Engineer: The target is an Lrp/AsnC family transcriptional regulator from Actinomycetes, possibly one domain of it.

Target sequence: MESLDQAALDQIDRAILALLQRDGRLTGAEVGRRVGLSQPAASARIQRLEKNGVITGYRAVVDPAALGLNIHAVVRLRTTHAQLARALDFASRTSEITSTLRVTGEDCLIFDVHCPQAGRLEEVVDALARYGPVTTSLVLRAYPGKPLAEATPSASRRKTPTPP

Starting binder sequence: HLTEAQKQTIRLLMIIAVNDYRANARFYRAEIGKLPDKDGPEGQAHRREIAKHERKMERLLRAYNRMLQ

Here is the predicted structure of the unmutated complex.
């Protein structure tokens, strides 16, 4: 019954994740103070969350303008099943394509593209268009992301599953 | 009265839209070339897509040129 729930997060784990999503450079001591654990206990929990793949990584968030990447666009590509692998391979080899989502609906792929100038964006879009029609939107502003929110506990927490 | 930054943004938006329409028309033309019957229903559907994208491009360029006057 509980074997899959061995990966389930307790309340302290959730508090640690909320803290680290806001500031990944917090030390085990700082995390421990905020959640009521000793430094070794907080560090052990963080280490377990990393080992179990709950925390998948840490990264600096970088301003693209500081790297000369002044054009940000979202490119939607509608491609066929036959062309999908080629489009994904092209995207994986193209440094300006910084994110790829495969989505349901009419458009199969959504790309984030960061380029130095409009000419390079045109080249990237032209290359993607070999795999199907494209729709390009210029990003006028990117707003800060927010931490992942905890799921709200449901009333079914009273341990009785109710199949329809 | 538009600022220089606003004019640059509008120009960029026009370039992006024109490039998409042009690239998409090119895609459908290439697809017609792959068909065993270029005049069949599939080829006719692709020609309609080409015409749609070219009309959109022409309307956008005319609107942009009027703005420059």
């Amino acid at each position: 019954m509980e074997s899959l729930d061995q990966a389930a997060l307790d309340q302290i784990d959730r508090a640690i994740l909320a803290l680290l999503q806001r500031d990944g450079r917090l030390t085990g001591a700082e995390v421990g103070r905020r959640v009521g654990l000793s430094q070794p206990a907080a560090s052990a929990r963080i280490q377990r969350l990393e080992k179990n793949g709950v925390i998948t990584g840490y990264r600096a968030v970088v301003d693209p303008a500081a790297l000369g990447l002044n054009i940000h666009a979202v490119v939607r590509l509608r491609t066929t099943h036959a062309q999908l692998a080629r489009a994904l391979d092209f995207a994986s080899r193209t440094s300006e394509i910084t994110s790829t989502l495969r989505v349901t609906g009419e458009d199969c792929l959504i790309f984030d593209v960061h380029c130095p100038q409009a000419g390079r964006l045109e080249e990237v879009v032209d290359a993607l268009a070999r795999y199907g029609p494209v729709t390009t939107s210029l990003v006028l502003r990117a707003y800060p992301g927010k931490p992942l929110a905890e799921a709200t506990p449901s009333a079914s927490r009273r341990k009785t599953p109710t199949p329809p | 009265h538009l600022t220089e930054a606003q004019k640059q943004t509008i120009r960029l938006l026009m370039i992006i839209a024109v490039n998409d329409y042009r690239a998409n028309a090119r895609f459908y033309r290439a697809e017609i070339g792959k068909l065993p019957d270029k005049d069949g229903p599939e080829g006719q559907a692709h020609r309609r897509e080409i015409a749609k994208h070219e009309r959109k491009m022409e309307r956008l360029l005319r609107a942009y040129n009027r703005m420059l006057q």

Nothing here was measured in a lab: the structures are modelled, and each effect is called from how a structure prediction model scores the interface. The first mutant is A23V/L60E. Is it predicted to be the better binder?

Analyst: Yes, predicted better, so it becomes the running best. Binder residue 23 sits on the first helix, where Ala23 only grazes the target's Asp126 and Ala129. Val23 rests firmly against both, probably because its larger nonpolar side chain covers more surface. Residue 60, on the second helix, has no steady target contact before or after, so its share of the gain is unknown.

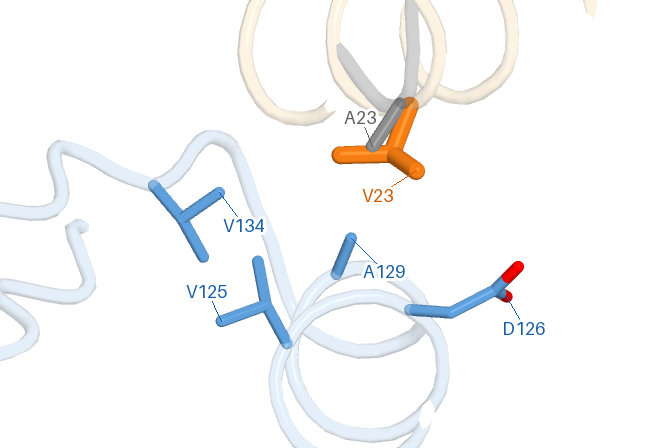
Close-up of A23V, with the old side chain in gray, the new one in orange and the target's Val125, Asp126, Ala129 and Val134 in blue. In every panel, a dashed line is a polar contact in that particular model; only those that persist from model to model count as bonds in the text.

Engineer: Next is N19L/F27Y, both on the first helix. How would binding to the target shift?

Analyst: It would likely weaken, by the prediction, and the running best stays. Asn19 lies against the target's Glu122; Leu19 keeps that contact and adds Val125. Tyr27 stays on Gly132 and Pro133, just as Phe27 does. The contacts therefore don't explain the loss, though a nonpolar leucine beside an acidic glutamate may be an imperfect match.

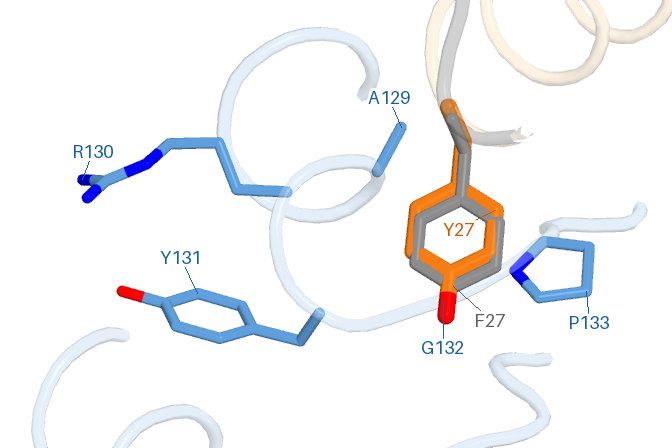
Close-up of F27Y beside the target's Ala129, Arg130, Tyr131, Gly132 and Pro133.

Engineer: N19L/A30R keeps the leucine, leaves Phe27 alone and puts an arginine further along the helix. Where does it land relative to the running best?

Analyst: Below it, by the prediction. Leu19 again touches Glu122 and Val125. Ala30 has no steady contact, and Arg30 makes only a passing one with the target's Ala129 and Arg130. Two positive charges near each other may be unhelpful, but N19L is present too, so the loss can't be pinned on either replacement.

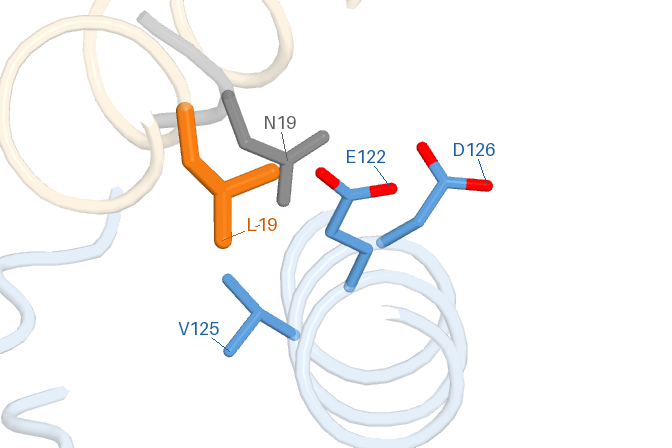
Close-up of N19L beside the target's Glu122, Val125 and Asp126.

Engineer: I16S/R26N changes a nonpolar residue and a charged one on the same helix. Keep it or drop it?

Analyst: Drop it; predicted binding suffers. Ile16 sits against the target's Leu121, Thr136 and Leu138, while Ser16 reaches only Leu138. Arg26 forms a salt bridge with Asp126, and Asn26 has no steady contact. The likely reason is the loss of both greasy surface and a charge pair, with the split between them unknown.

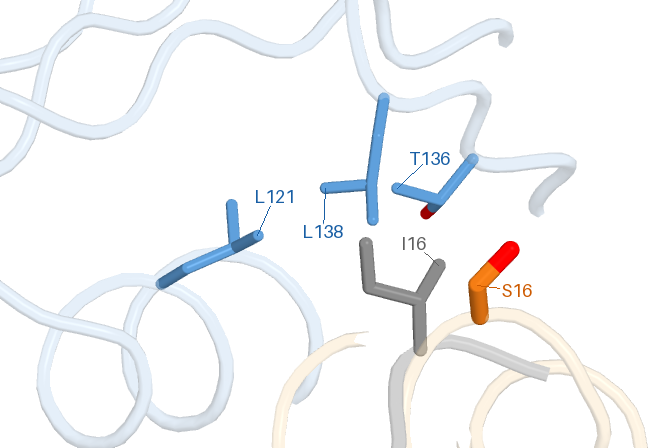
Close-up of I16S beside the target's Leu121, Thr136 and Leu138.

Engineer: Is the I15V/N24H mutant predicted to be the better binder?

Analyst: No, predicted far worse. In the running best, Ile15 touches the target's Glu122, while Asn24 rests on Pro133 and its side chain hydrogen-bonds to the backbone of Val134. The mutant isn't placed with confidence, so its new contacts can't be read. Losing the asparagine's amide is a plausible cause, but I15V comes with it.

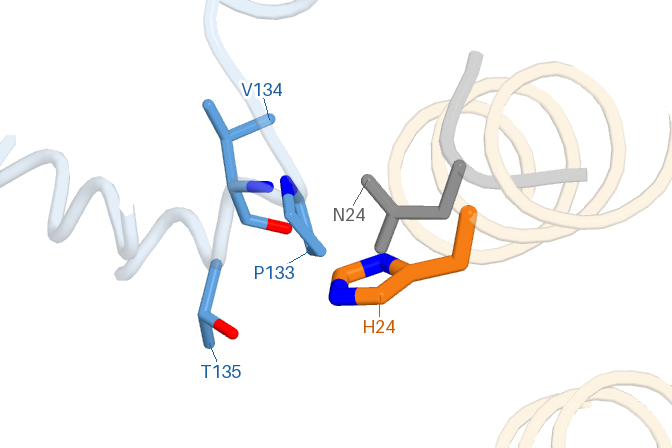
Close-up of N24H beside the target's Pro133, Val134 and Thr135.

Engineer: A5E/F27Y brings the tyrosine back, this time with a glutamate near the start of the first helix. How would binding shift?

Analyst: It would probably not shift, according to the model, so the running best stays. Residue 5 has no steady target contact either way. Tyr27 holds the same place on Gly132 and Pro133 as Phe27, presumably because both are aromatic.

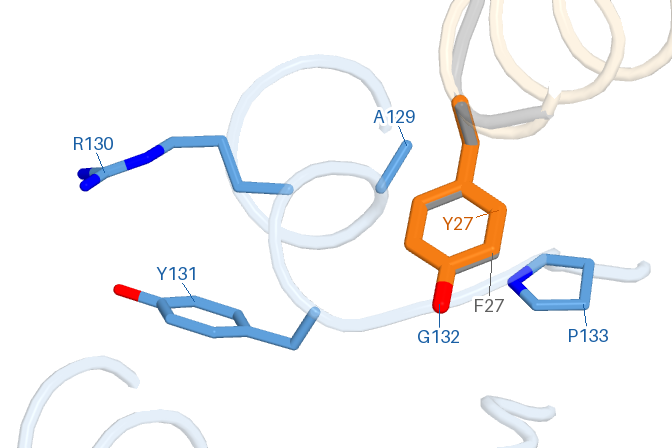
Close-up of F27Y, here paired with A5E, beside the target's Ala129, Arg130, Tyr131, Gly132 and Pro133.

Engineer: A5E/N19L/F27Y is that mutant plus the leucine at 19. Where does it land relative to the running best?

Analyst: Below it, by the prediction. Since A5E/F27Y alone comes out level, this comparison isolates N19L as unfavorable in this setting. Leu19 does gain Val125, and the binder's Arg22 now pairs with Glu122, but Ile15 loses its contact with Glu122. One inference is crowding around that glutamate.

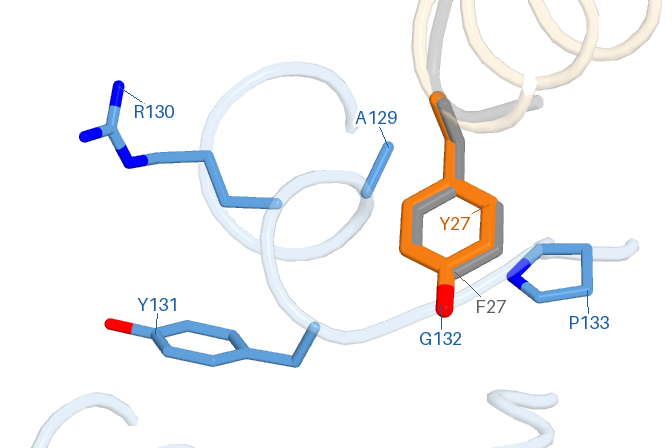
Close-up of F27Y, in the mutant with A5E and N19L, beside the target's Ala129, Arg130, Tyr131, Gly132 and Pro133.

Engineer: D20M/N24D alters two polar residues on the first helix. Would you keep it or drop it?

Analyst: Drop it; predicted binding suffers badly. Asp20 lies along the target's Val134, Thr135 and Thr136 and hydrogen-bonds to Thr136, including its backbone. Asn24 rests on Pro133 and bonds to the backbone of Val134. The mutant has no reliable placement. Methionine can't replace the acid's hydrogen bonds, which may be the reason, though N24D could contribute.

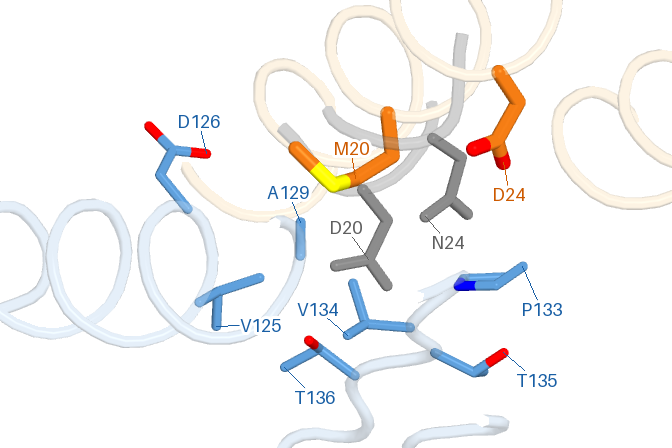
Close-up of D20M and N24D beside the target's Val125, Asp126, Ala129, Pro133, Val134, Thr135 and Thr136.

Engineer: F27Y/H53A pairs the tyrosine with a change on the second helix. Is it predicted to be the better binder?

Analyst: Yes, predicted better, and it replaces the running best. Tyr27 keeps Phe27's contacts with Gly132 and Pro133, and residue 53 has no steady target contact before or after. Leu12 also picks up the target's Ala118, but the same gain appears in A5E/F27Y, which comes out level. The contacts don't explain the improvement.

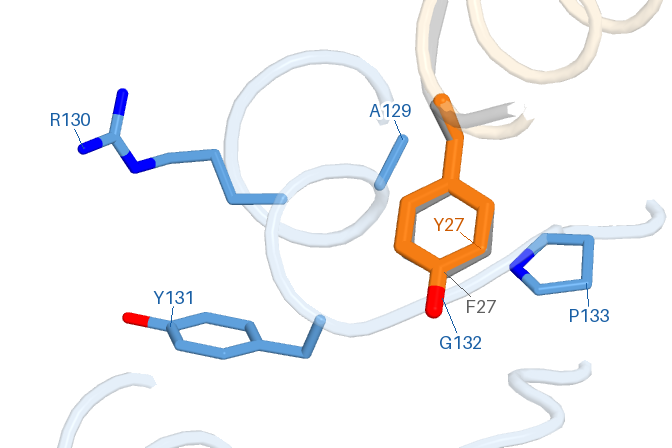
Close-up of F27Y, here paired with H53A, beside the target's Ala129, Arg130, Tyr131, Gly132 and Pro133.

Engineer: From that new background, D20T/R26H/E49W. How would binding shift?

Analyst: It would likely weaken by a wide margin, according to the model. Asp20 hydrogen-bonds to Thr136, and Arg26 pairs with Asp126; Glu49, on the second helix, has no steady contact. The mutant's pose is too uncertain to read. Removing the charge at both 20 and 26 is a reasonable suspicion, but three replacements arrive together.

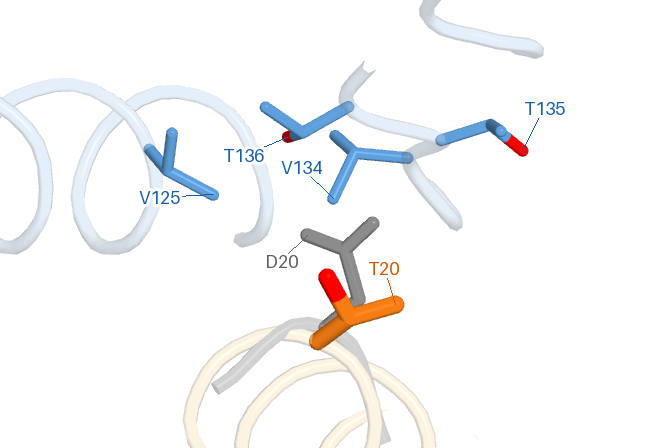
Close-up of D20T beside the target's Val125, Val134, Thr135 and Thr136.

Engineer: V23I/Y28M stays nonpolar at 23 and removes an aromatic at 28. Where does it land relative to the running best?

Analyst: Far below it, by the prediction. Val23 sits on the target's Asp126 and Ala129. Tyr28 rests on Pro133 and hydrogen-bonds to Arg78. No trustworthy pose shows what follows, but methionine has no hydroxyl to keep that bond, a likely part of the loss. Whether the bulkier isoleucine also hurts is open.

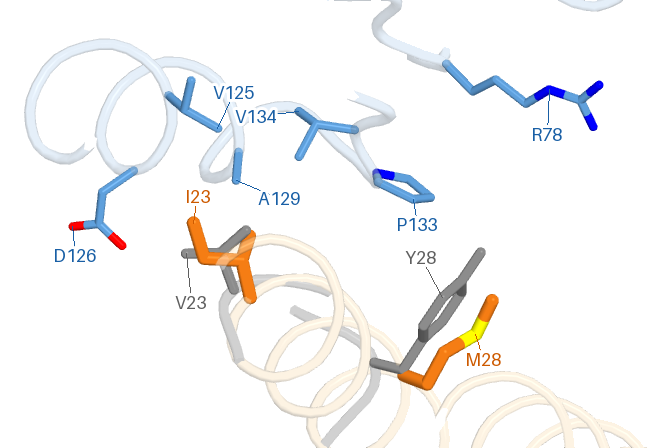
Close-up of V23I and Y28M beside the target's Arg78, Val125, Asp126, Ala129, Pro133 and Val134.

Engineer: D20T/V23R tries the threonine again, now with an arginine at 23. Keep it or drop it?

Analyst: Drop it; predicted binding suffers severely. The replaced residues are Asp20, bonded to Thr136, and Val23, resting on Asp126 and Ala129. The model again gives no dependable placement. Threonine is polar but lacks aspartate's charge, and arginine is much larger than valine; either could be responsible.

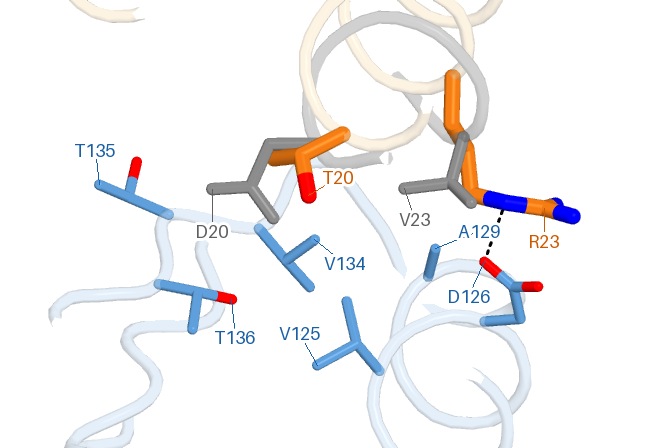
Close-up of V23R and D20T beside the target's Val125, Asp126, Ala129, Val134, Thr135 and Thr136.

Engineer: Is the I16V/D20Y mutant predicted to be the better binder?

Analyst: No, predicted far worse. Ile16 covers the target's Leu121, Thr136 and Leu138, and valine is only a slightly smaller nonpolar substitute. Asp20 to tyrosine is the more drastic change, trading a compact acid for a bulky aromatic, so it is the likelier culprit. With no confident pose to inspect, that remains an inference.

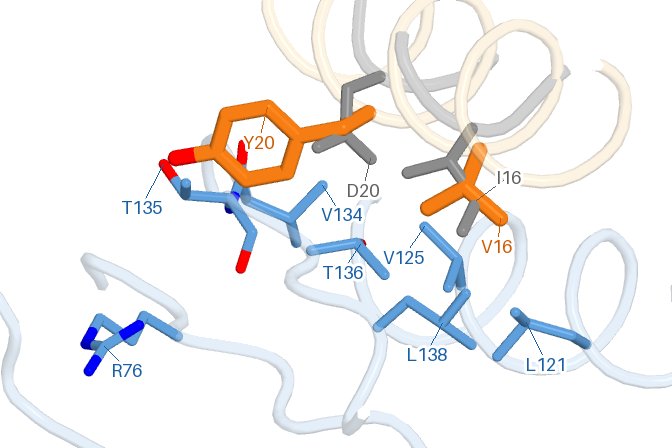
Close-up of D20Y and I16V, laid onto the earlier design's pose, beside the target's Arg76, Leu121, Val125, Val134, Thr135, Thr136 and Leu138.

Engineer: L13A/I15V/I16E changes three nonpolar residues in one stretch. How would binding shift?

Analyst: It would probably not shift, by the prediction, and the running best stays. Ala13 still touches the target's Leu138, Val15 loses Glu122, and Glu16 keeps Leu121 and Leu138 but loses Thr136. Meanwhile the binder's Thr9 reaches Leu138 and Leu140, and Ile10 reaches Leu140. Those new contacts may offset the losses.

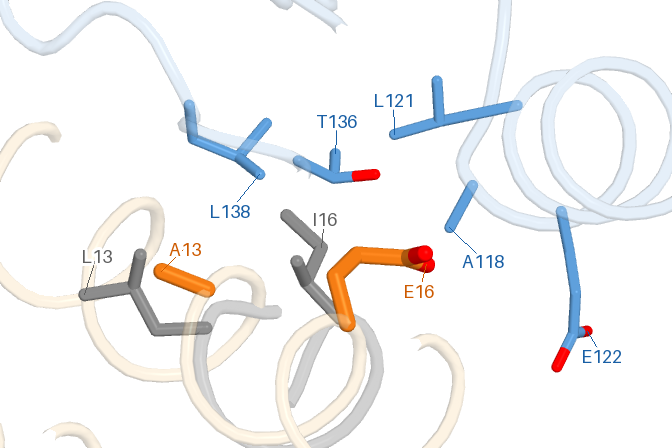
Close-up of I16E and L13A beside the target's Ala118, Leu121, Glu122, Thr136 and Leu138.

Engineer: N24V/Y28I puts nonpolar side chains at two positions that make hydrogen bonds. Where does it land?

Analyst: Far below the running best, by the prediction. Asn24 bonds to the backbone of Val134 and Tyr28 to Arg78, while both rest on Pro133. Neither valine nor isoleucine has a side chain that can hydrogen-bond, which probably matters. The mutant's own contacts can't be read with confidence.

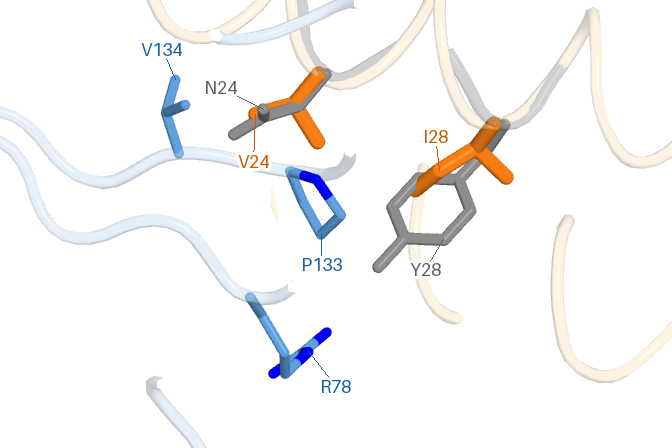
Close-up of N24V and Y28I, laid onto the earlier design's pose, beside the target's Arg78, Pro133 and Val134.

Engineer: I15N/N24L swaps polar for nonpolar at 24 and the reverse at 15. Would you keep it or drop it?

Analyst: Drop it; predicted binding suffers heavily. Leucine can't make Asn24's hydrogen bond to Val134, the likelier reason. Ile15 touches only Glu122, but the effect of asparagine there isn't isolated, and the pose is again unreliable.

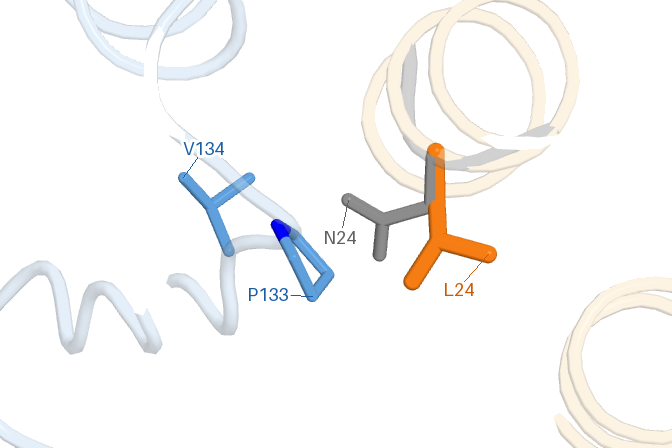
Close-up of N24L, laid onto the earlier design's pose, beside the target's Pro133 and Val134.

Engineer: I15A/N19L/A30R revisits the leucine and the arginine, with a smaller residue at 15. Is it predicted to be the better binder?

Analyst: Yes, predicted better, and it becomes the running best. Ala15 gives up Ile15's contact with Glu122, Leu19 touches Glu122 and Val125, and the binder's Arg22 forms a salt bridge with Glu122. Arg30 has no steady contact. Trimming residue 15 may make room for this arrangement, but the background also differs from the earlier N19L mutants, so that isn't proven.

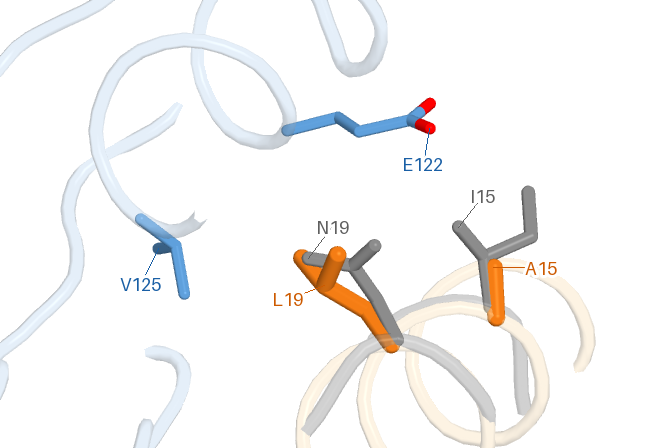
Close-up of N19L and I15A beside the target's Glu122 and Val125.

Engineer: On that background, V23K/Y27M. How would binding shift?

Analyst: It would likely weaken greatly, according to the model. Val23 rests on Asp126 and Ala129, and Tyr27 on Gly132 and Pro133. Lysine might be expected to suit Asp126, yet any such attraction evidently isn't enough. Losing the aromatic ring at 27 may also cost binding; without a confident pose, the two can't be separated.

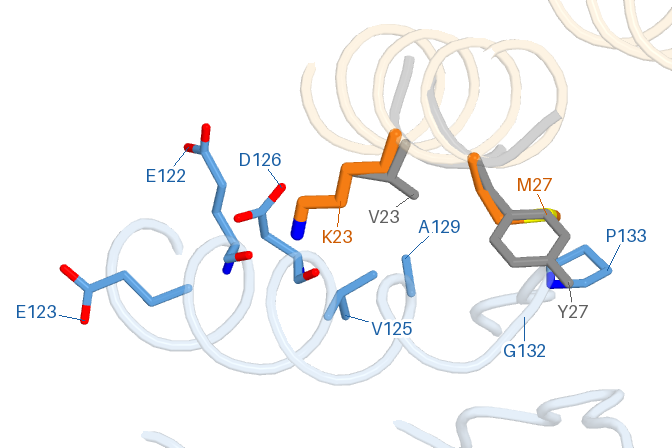
Close-up of Y27M and V23K, laid onto the earlier design's pose, beside the target's Glu122, Glu123, Val125, Asp126, Ala129, Gly132 and Pro133.

Engineer: The last one is L12M/L13F, nonpolar for nonpolar. Where does it land relative to the running best?

Analyst: Far below it, by the prediction. Met12 keeps Leu12's contacts with the target's Ile71 and Leu138, and Phe13 keeps Leu138 and adds Leu140. Nothing in those contacts accounts for so large a drop. The larger phenylalanine may fit poorly, but that is a guess.

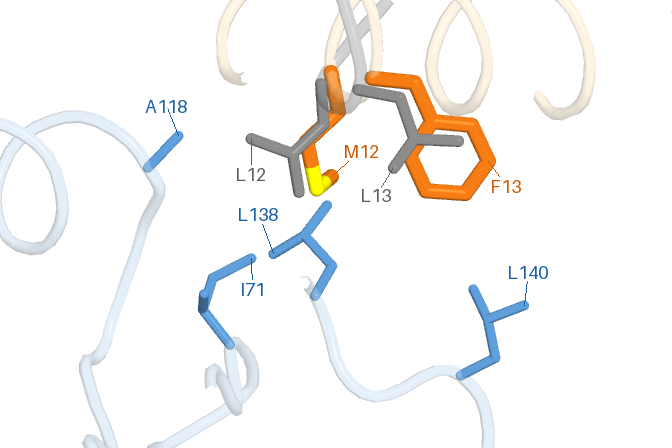
Close-up of L12M and L13F beside the target's Ile71, Ala118, Leu138 and Leu140.

Engineer: Which design finishes as the overall best?

Analyst: The one carrying I15A/N19L/A23V/F27Y/A30R/H53A/L60E, predicted to be far better than the start.

Final binder sequence: HLTEAQKQTIRLLMAIAVLDYRVNARYYRREIGKLPDKDGPEGQAHRREIAKAERKMERELRAYNRMLQ

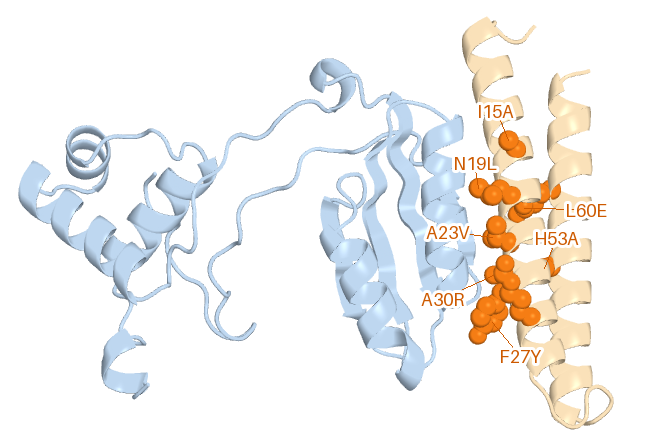
The whole final complex, with the target in pale blue, the binder in pale orange and the side chains that differ from the start as orange spheres.

Engineer: So what does this target want from a binder?

Analyst: The predictions favor one helix carrying the whole interface, laid against the target's helix from Ala118 to Tyr131 and the neighboring strand and loops.

At its center, keep Asp20 for Thr136 and Asn24 for the backbone of Val134. Every replacement tried at either position falls far below the running best, though always with a partner. Val23 looks like the right size for Asp126 and Ala129: isoleucine, lysine and arginine all sit in mutants that fail badly, again never alone.

Toward the far end, keep an aromatic at 27 on Gly132 and Pro133, where phenylalanine and tyrosine make the same contacts. Keep Tyr28 on Pro133, and Arg26 to pair with Asp126.

Toward the near end, Leu12, Leu13 and Ile16 give a nonpolar face for Ile71, Leu121 and Leu138. This stretch is less clear-cut, since L13A/I15V/I16E comes out level while L12M/L13F fails badly.

Leucine at 19 depends on its surroundings: unfavorable in the earlier mutants, but part of the best design alongside Ala15. Avoid judging it, or any paired replacement, in isolation. The gains that arrive with changes at 30, 53 and 60 have no explanation in steady target contacts.